The target was a bacterial cupin fold metalloprotein of the WbuC family.

Target sequence: MAAVTYFPGADLIVITPALLAQVKQAAAEEPLRRARLCLHPGPADPLHEMVVAFCRDAYLRPHRHRGKSESFHIIEGELDVIFFDDSGRITRRLELGPVGSGRAFFYRLASHAWHTIVLRTETAVIHETTNGPFNPADCEFAPWSPAPGDRAAVAAFMQRLTQ

Starting minibinder sequence: GMTREEIKERARELIDEVKEEDPDFDFEIDEEDFESLVNRMALFGVDVVLRAERGTINGLEYYLFYFKDSDGKENKLAVFAEDPV

Co-folded model of the target and the binder:
């Protein structure tokens, strides 16, 4: 499944409401139902920083990282980060929202725990930071998770996560 | 700026050029992903699509498209063979 990703390519990048609106519109039009604005110059850069917009129906396949960390800062909307054991049983749920919402608004994960997100609002926007360079071997998809092409299984799985 | 159809035609030309210059590069952009590429350029506003090149990072293949927006600023769009999570 291919991904279309935007790199502004400037030394100074200022995130404005107009730019966020464009990233959210891109997410609405993307088959993956999410879109990235990459602040780093390219996939080889050692520091990856992204503004990411999600639609509620976006499926982030449960996964874990090898040797990398990630941080999420919630800019808009509400979402849960869901952790799983090796059997796919939910072990922890973090309820997140923006600063001022009363929810936690930032997390950093440095372990290889199985995780995904599920939105509570129709859209959400985050700032994400992770290690580069990009390497597909550093991301493992959970074998118990539905394949993205099995739309019925994905829908049932995501519905279960929102209970 | 460029119309959606002008972007489409230019992007096809550039993809063909990349393939001619590097016949071992075997990542094919399917129809759905090509439409996504064109939509994204149209959404951000394109004065001219300058060039494309192929790239590979740790086995992940991608196309990289360079374009100028209406402010004359050079921007990049990448189409990765899979989502670089």
């Amino acid at each position: 499944m291919a991904a279309v990703t935007y790199f502004p390519g400037a030394d100074l990048i200022v995130i404005t409401p107009a730019l966020l609106a464009q990233v959210k519109q891109a997410a609405a039009e993307e088959p993956l139902r999410r879109a990235r604005l990459c602040l780093h110059p390219g996939p080889a850069d050692p520091l990856h920083e992204m503004v990411v917009a999600f639609c509620r129906d976006a499926y982030l396949r449960p996964h874990r990282h090898r040797g990398k960390s990630e941080s999420f800062h919630i800019i808009e909307g509400e979402l849960d980060v869901i952790f799983f054991d090796d059997s796919g049983r939910i072990t922890r749920r973090l309820e997140l929202g923006p600063v001022g919402s009363g929810r936690a608004f930032f997390y950093r994960l440095a372990s290889h725990a199985w995780h995904t997100i599920v939105l509570r609002t129709e859209t959400a926007v985050i700032h994400e930071t992770t290690n580069g360079p990009f390497n597909p071997a550093d991301c493992e998809f959970a074998p118990w998770s539905p394949a993205p092409g099995d739309r019925a299984a994905v829908a049932a799985f995501m519905q279960r996560l929102t209970q | 700026g460029m119309t959606r159809e002008e972007i489409k035609e230019r992007a096809r030309e550039l993809i063909d050029e990349v393939k001619e210059e590097d016949p071992d590069f075997d990542f094919e952009i399917d129809e759905e992903d090509f439409e996504s590429l064109v939509n994204r350029m149209a959404l951000f506003g394109v004065d001219v699509v300058l060039r494309a090149e192929r790239g590979t990072i740790n086995g992940l293949e991608y196309y990289l498209f360079y374009f100028k927006d209406s402010d004359g600023k050079e921007n990049k769009l990448a189409v990765f063979a899979e989502d670089p999570v």

All structures and binding outcomes were computed predictions, untested by experiment.

## Round 1: positions 43, 73 and 76

The binder received isoleucine in place of Leu43, asparagine in place of Lys73 and phenylalanine in place of Lys76. Helical Leu43 touched target Gln22, Gln25 and Ala26, loop residue Lys73 had no steady partner, and strand residue Lys76 hydrogen-bonded to target Phe7 and Pro41.

The modeled complex suggested essentially unchanged binding, so the starting design remained the parent sequence. Ile43 gained a backbone hydrogen bond to target Gln22 while Phe76 lost the bond to Pro41, possibly offsetting effects.

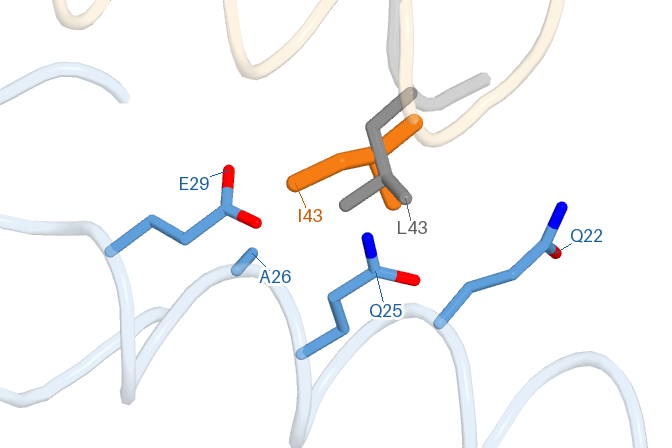
Isoleucine (orange) in place of Leu43 (gray), with target Gln22, Gln25 and Ala26 (blue). Dashes in these pictures mark polar contacts in a single prediction; some don't hold up in repeat predictions, and the text doesn't count them.

## Round 2: positions 36, 74 and 76

This round put lysine in place of Ser36, tyrosine in place of Glu74 and phenylalanine in place of Lys76. Helical Ser36 hydrogen-bonded to target Glu30, and loop residue Glu74 grazed target Pro8.

Next to the parent sequence, the variant was predicted to bind far worse. It could not be placed reliably on the target, leaving the cause unresolved.

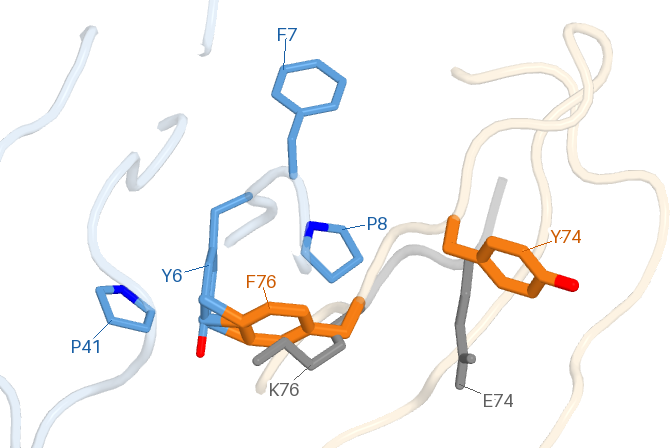
Phenylalanine in place of Lys76 and tyrosine in place of Glu74, with target Phe7, Pro8 and Pro41.

## Round 3: position 40

Methionine went in place of Arg40, which reached from the second helix to target Val4 and Ala26, hydrogen-bonding to the Val4 backbone and forming a salt bridge with Glu30.

The substitution was expected to strengthen the complex and was carried forward. Met40 lost both polar interactions but packed against target Val4 and Glu30, while binder Phe44 and Phe67 gained contacts with target Val23 and Tyr6, respectively. Burying a charge in this largely nonpolar patch may have cost more than the salt bridge repaid.

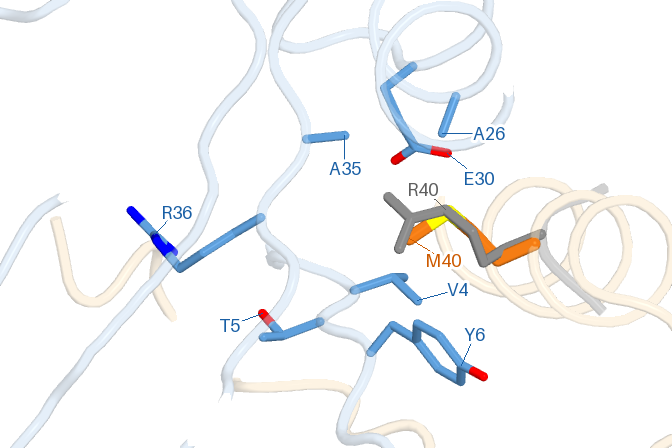
Methionine in place of Arg40, with target Val4, Ala26 and Glu30.

## Round 4: positions 74, 77 and 85

The variant carried valine in place of Glu74 and lysine in place of both Leu77 and Val85. Glu74 brushed target Gly9, strand residue Leu77 lay against target Tyr6, and terminal Val85 touched target His63, Cys139 and Phe141.

Modeling suggested much looser binding. No dependable complex emerged, though placing charges at two hydrophobic contacts was a plausible cause.

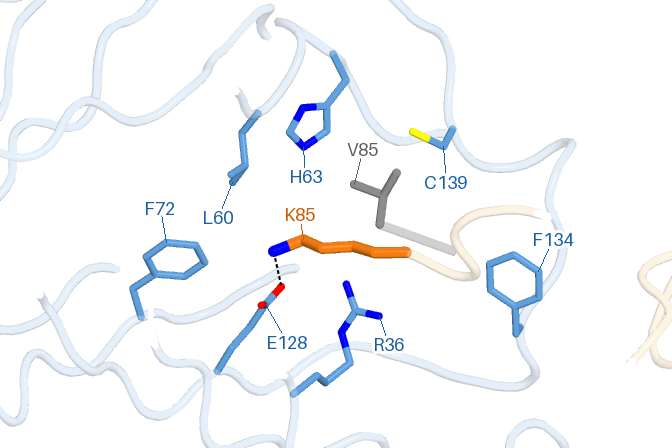
Lysine in place of Val85, with target Arg36, His63 and Cys139.

## Round 5: position 83

Serine went in place of Asp83, a loop residue that formed salt bridges with target Arg34 and Arg36, touched Ala3 and Leu32, and shared a backbone hydrogen bond with Met1.

The variant was predicted to bind about as well as the parent sequence, which was retained. Ser83 kept the backbone bond, and both it and binder Pro84 hydrogen-bonded to target Arg34, perhaps compensating for the lost salt bridges.

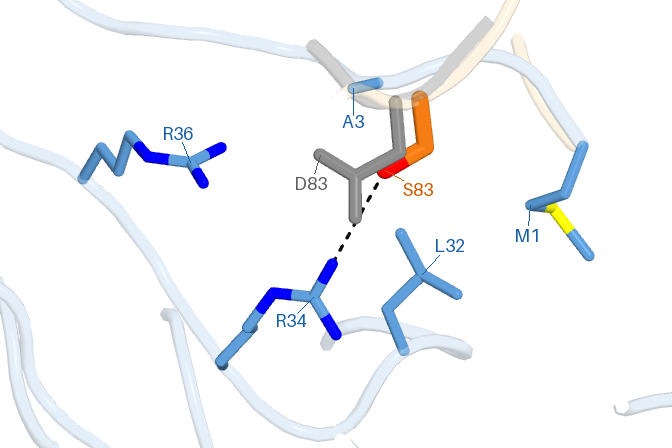
Serine in place of Asp83, with target Met1, Arg34 and Arg36.

## Round 6: position 32

Arginine was tried in place of Glu32, a helical residue resting against target Met1 and Pro31.

The complex was expected to be about as stable, and glutamate stayed. Arg32 touched the same residues, suggesting that charge mattered little here.

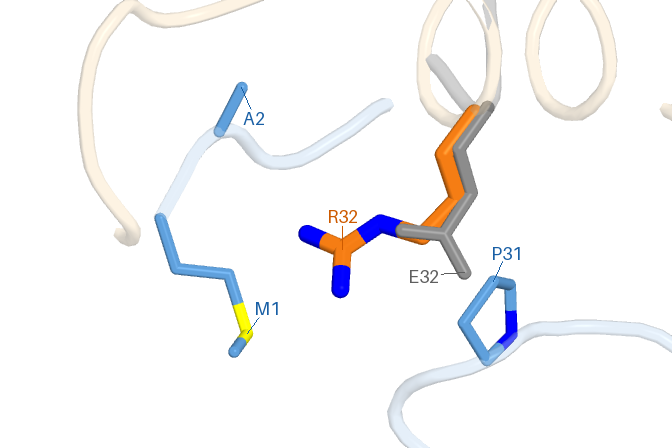
Arginine in place of Glu32, with target Met1 and Pro31.

## Round 7: position 43

Isoleucine in place of Leu43 was now tested alone. Here leucine touched target Gln25 and Ala26 and hydrogen-bonded through its backbone to Gln22.

The modeled complex suggested tighter binding, and the variant became the parent sequence. Ile43 kept those contacts and added packing against target Gln22, so its branched shape may have fitted the target helix better. In round 1, the accompanying substitutions or Arg40 may have masked this benefit.

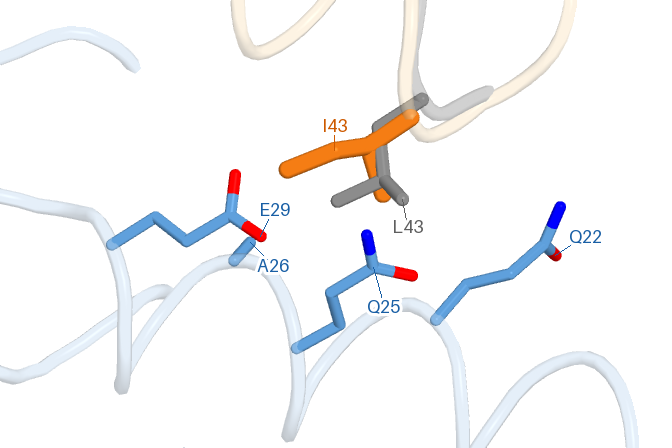
Isoleucine in place of Leu43, with target Gln22, Gln25 and Ala26.

## Round 8: positions 22, 75 and 85

Three loop substitutions put asparagine in place of Asp22, proline in place of Asn75 and phenylalanine in place of Val85. Asp22 made no lasting target contact, Asn75 packed against and hydrogen-bonded to target Tyr6, and Val85 touched target Cys139.

Next to the parent sequence, the variant was predicted to bind better, and all three were kept. Pro75 lost the hydrogen bond but lay against target Tyr6 and Pro8, Phe85 made only glancing contacts, and Asn22 remained unengaged. Proline may have stiffened its loop, although its contribution was not isolated.

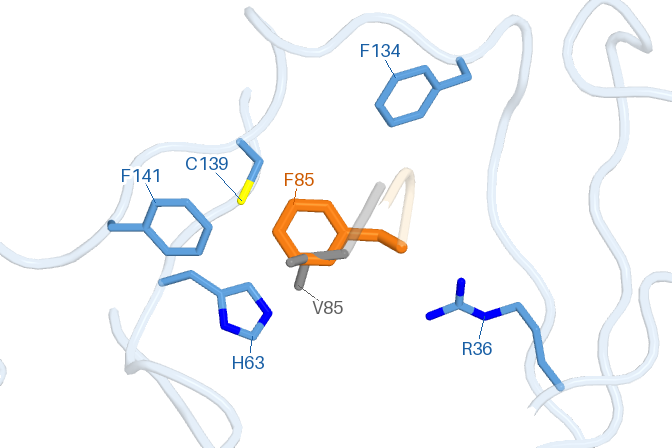
Phenylalanine in place of Val85, with target Phe134, Cys139 and Phe141.

## Round 9: position 81

Glycine went in place of Ala81, a loop residue that only skimmed target Met1 and Ala2.

The substitution was expected to leave binding about the same and was not adopted. Gly81 made equally faint contacts, so the methyl group probably contributed little.

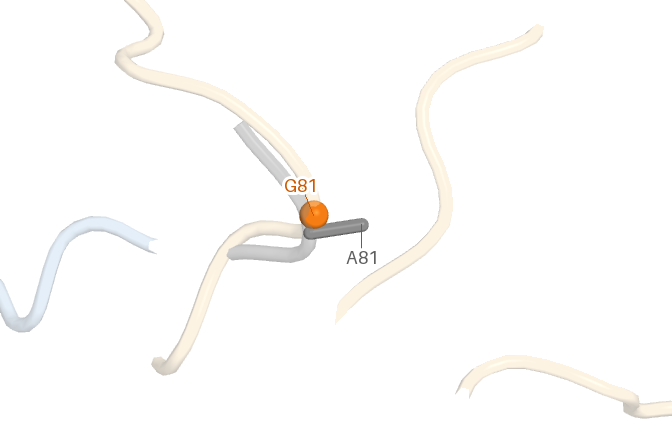
Glycine in place of binder Ala81.

## Round 10: position 85

Valine returned in place of Phe85, which lightly touched target Arg36, Met50, Phe134, Cys139 and Phe141.

The model suggested no appreciable change in binding, and phenylalanine stayed. Val85 packed against target His63, Cys139 and Phe141. Since either residue served, the gain in round 8 probably arose from the other substitutions.

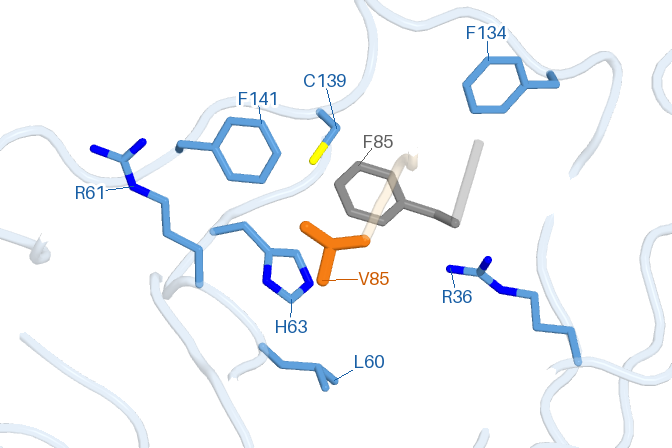
Valine in place of Phe85, with target His63, Cys139 and Phe141.

## Round 11: positions 78, 81 and 82

This round put valine in place of Ala78, glycine in place of Ala81 and proline in place of Glu82. Ala78, in the third strand, paired its backbone with target Thr5 and touched Phe7. The two loop residues grazed the target's amino terminus.

Predicted binding was far worse than that of the parent sequence. Val78 lost both contacts and met target Tyr6 instead, Gly81 paired with target Ala3, and Pro82 had no steady partner. Because glycine alone had been tolerated, valine, proline or both had probably distorted the strand pairing.

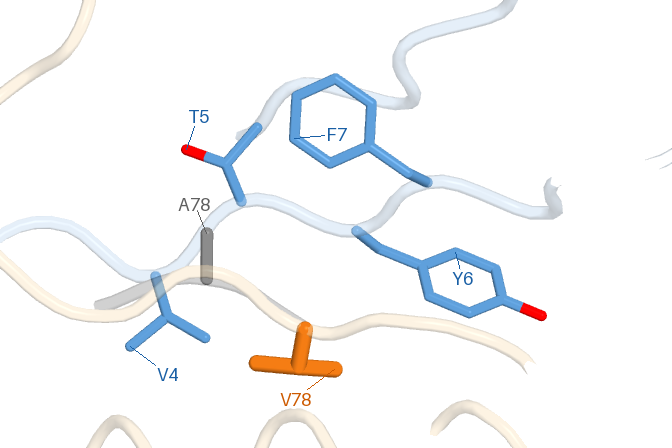
Valine in place of Ala78, with target Thr5, Tyr6 and Phe7.

## Round 12: positions 32, 57 and 81

The binder received arginine in place of Glu32 and valine in place of both Ile57 and Ala81. Glu32 touched target Pro31, first-strand Ile57 lay against target Pro43, Ala44 and Phe134, and Ala81 brushed target Met1 and Ala2.

The complex was expected to be about equally strong, so the parent sequence stood. All those contacts persisted and Arg32 also reached target Met1, suggesting that the smaller valine sufficed at position 57.

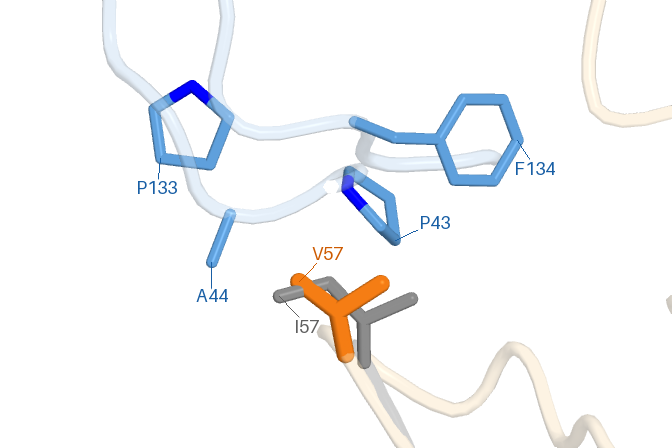
Valine in place of Ile57, with target Pro43, Ala44 and Phe134.

## Round 13: positions 32, 43 and 79

The variant carried methionine in place of Glu32, valine in place of Ile43 and tyrosine in place of Val79. Glu32 touched target Pro31, Ile43 met target Gln22, Gln25 and Ala26, and third-strand Val79 rested on target Val4.

The modeled complex suggested much looser binding. The old contacts survived and Tyr79 also reached target Ala2, so contacts did not explain the decline. Crowding by tyrosine was one possibility.

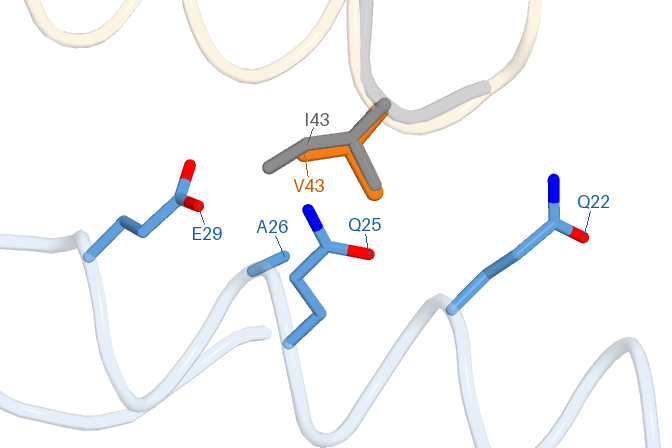
Valine in place of Ile43, with target Gln22, Gln25 and Ala26.

## Round 14: positions 43, 80 and 85

Valine went in place of both Ile43 and Phe80, and glutamine in place of Phe85. Ile43 lay on the target helix, and Phe85 made glancing contacts. Third-strand Phe80 paired its backbone with target Ala3 and packed against Thr5, Phe7 and Pro43.

Next to the parent sequence, the variant was predicted to bind worse. Val43 kept its partners and Gln85 touched target Cys139 and Phe141, but Val80 retained only the backbone bond. Lost aromatic packing was a likely, though unisolated, cause.

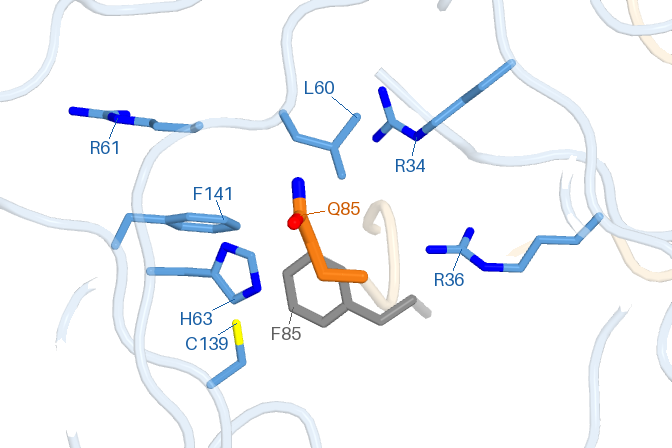
Glutamine in place of Phe85, with target Cys139 and Phe141.

## Round 15: position 33

Asparagine was tried in place of Asp33, a helical residue touching target Ala2.

The substitution was expected to leave the complex about as strong and was not kept. Asn33 made the same contact, which apparently needed no charge.

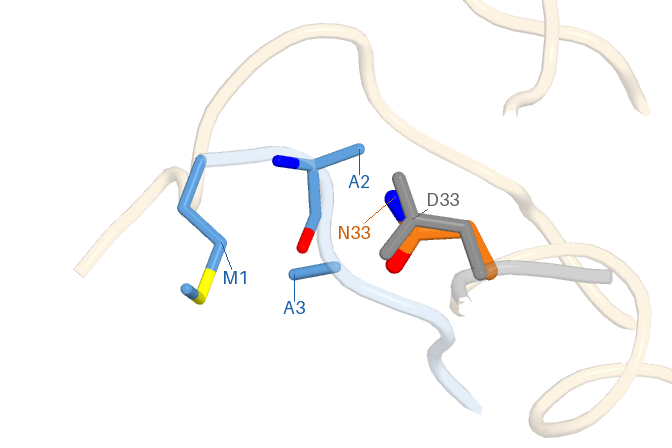
Asparagine in place of Asp33, with target Met1, Ala2 and Ala3.

## What the predictions favored

The best design came from round 8 and carried Asn22, Met40, Ile43, Pro75 and Phe85. It was predicted to bind far better than the starting design.

Final sequence: GMTREEIKERARELIDEVKEENPDFDFEIDEEDFESLVNMMAIFGVDVVLRAERGTINGLEYYLFYFKDSDGKEPKLAVFAEDPF

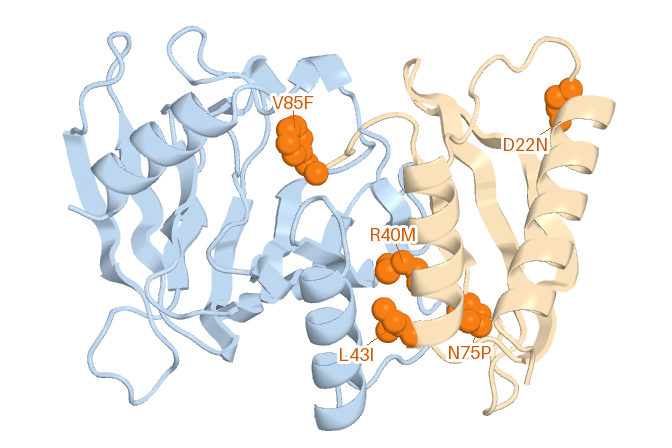
The final complex, with the target pale blue, the binder pale orange and substituted side chains as orange spheres.

The predictions favored a binder strand whose backbone at positions 76, 78 and 80 paired with target Phe7, Thr5 and Ala3. The best design lined it with hydrophobic Leu77, compact Ala78 and Val79, and aromatic Phe80, preceded by Pro75. On the binder helix, nonpolar methionine at 40 and branched isoleucine at 43 each improved predicted binding as single substitutions, beside aromatic Phe44. Isoleucine or valine at 57 covered target Pro43, Ala44 and Phe134, while aspartate or serine at 83 engaged target Arg34.

Binder positions 32, 33, 81 and 85 tolerated some variation. The changes to avoid, inferred only from combined substitutions, were lysine at 36, 77 or 85, tyrosine at 74, added bulk at 78 or 79, proline at 82, and smaller side chains at 43 or 80.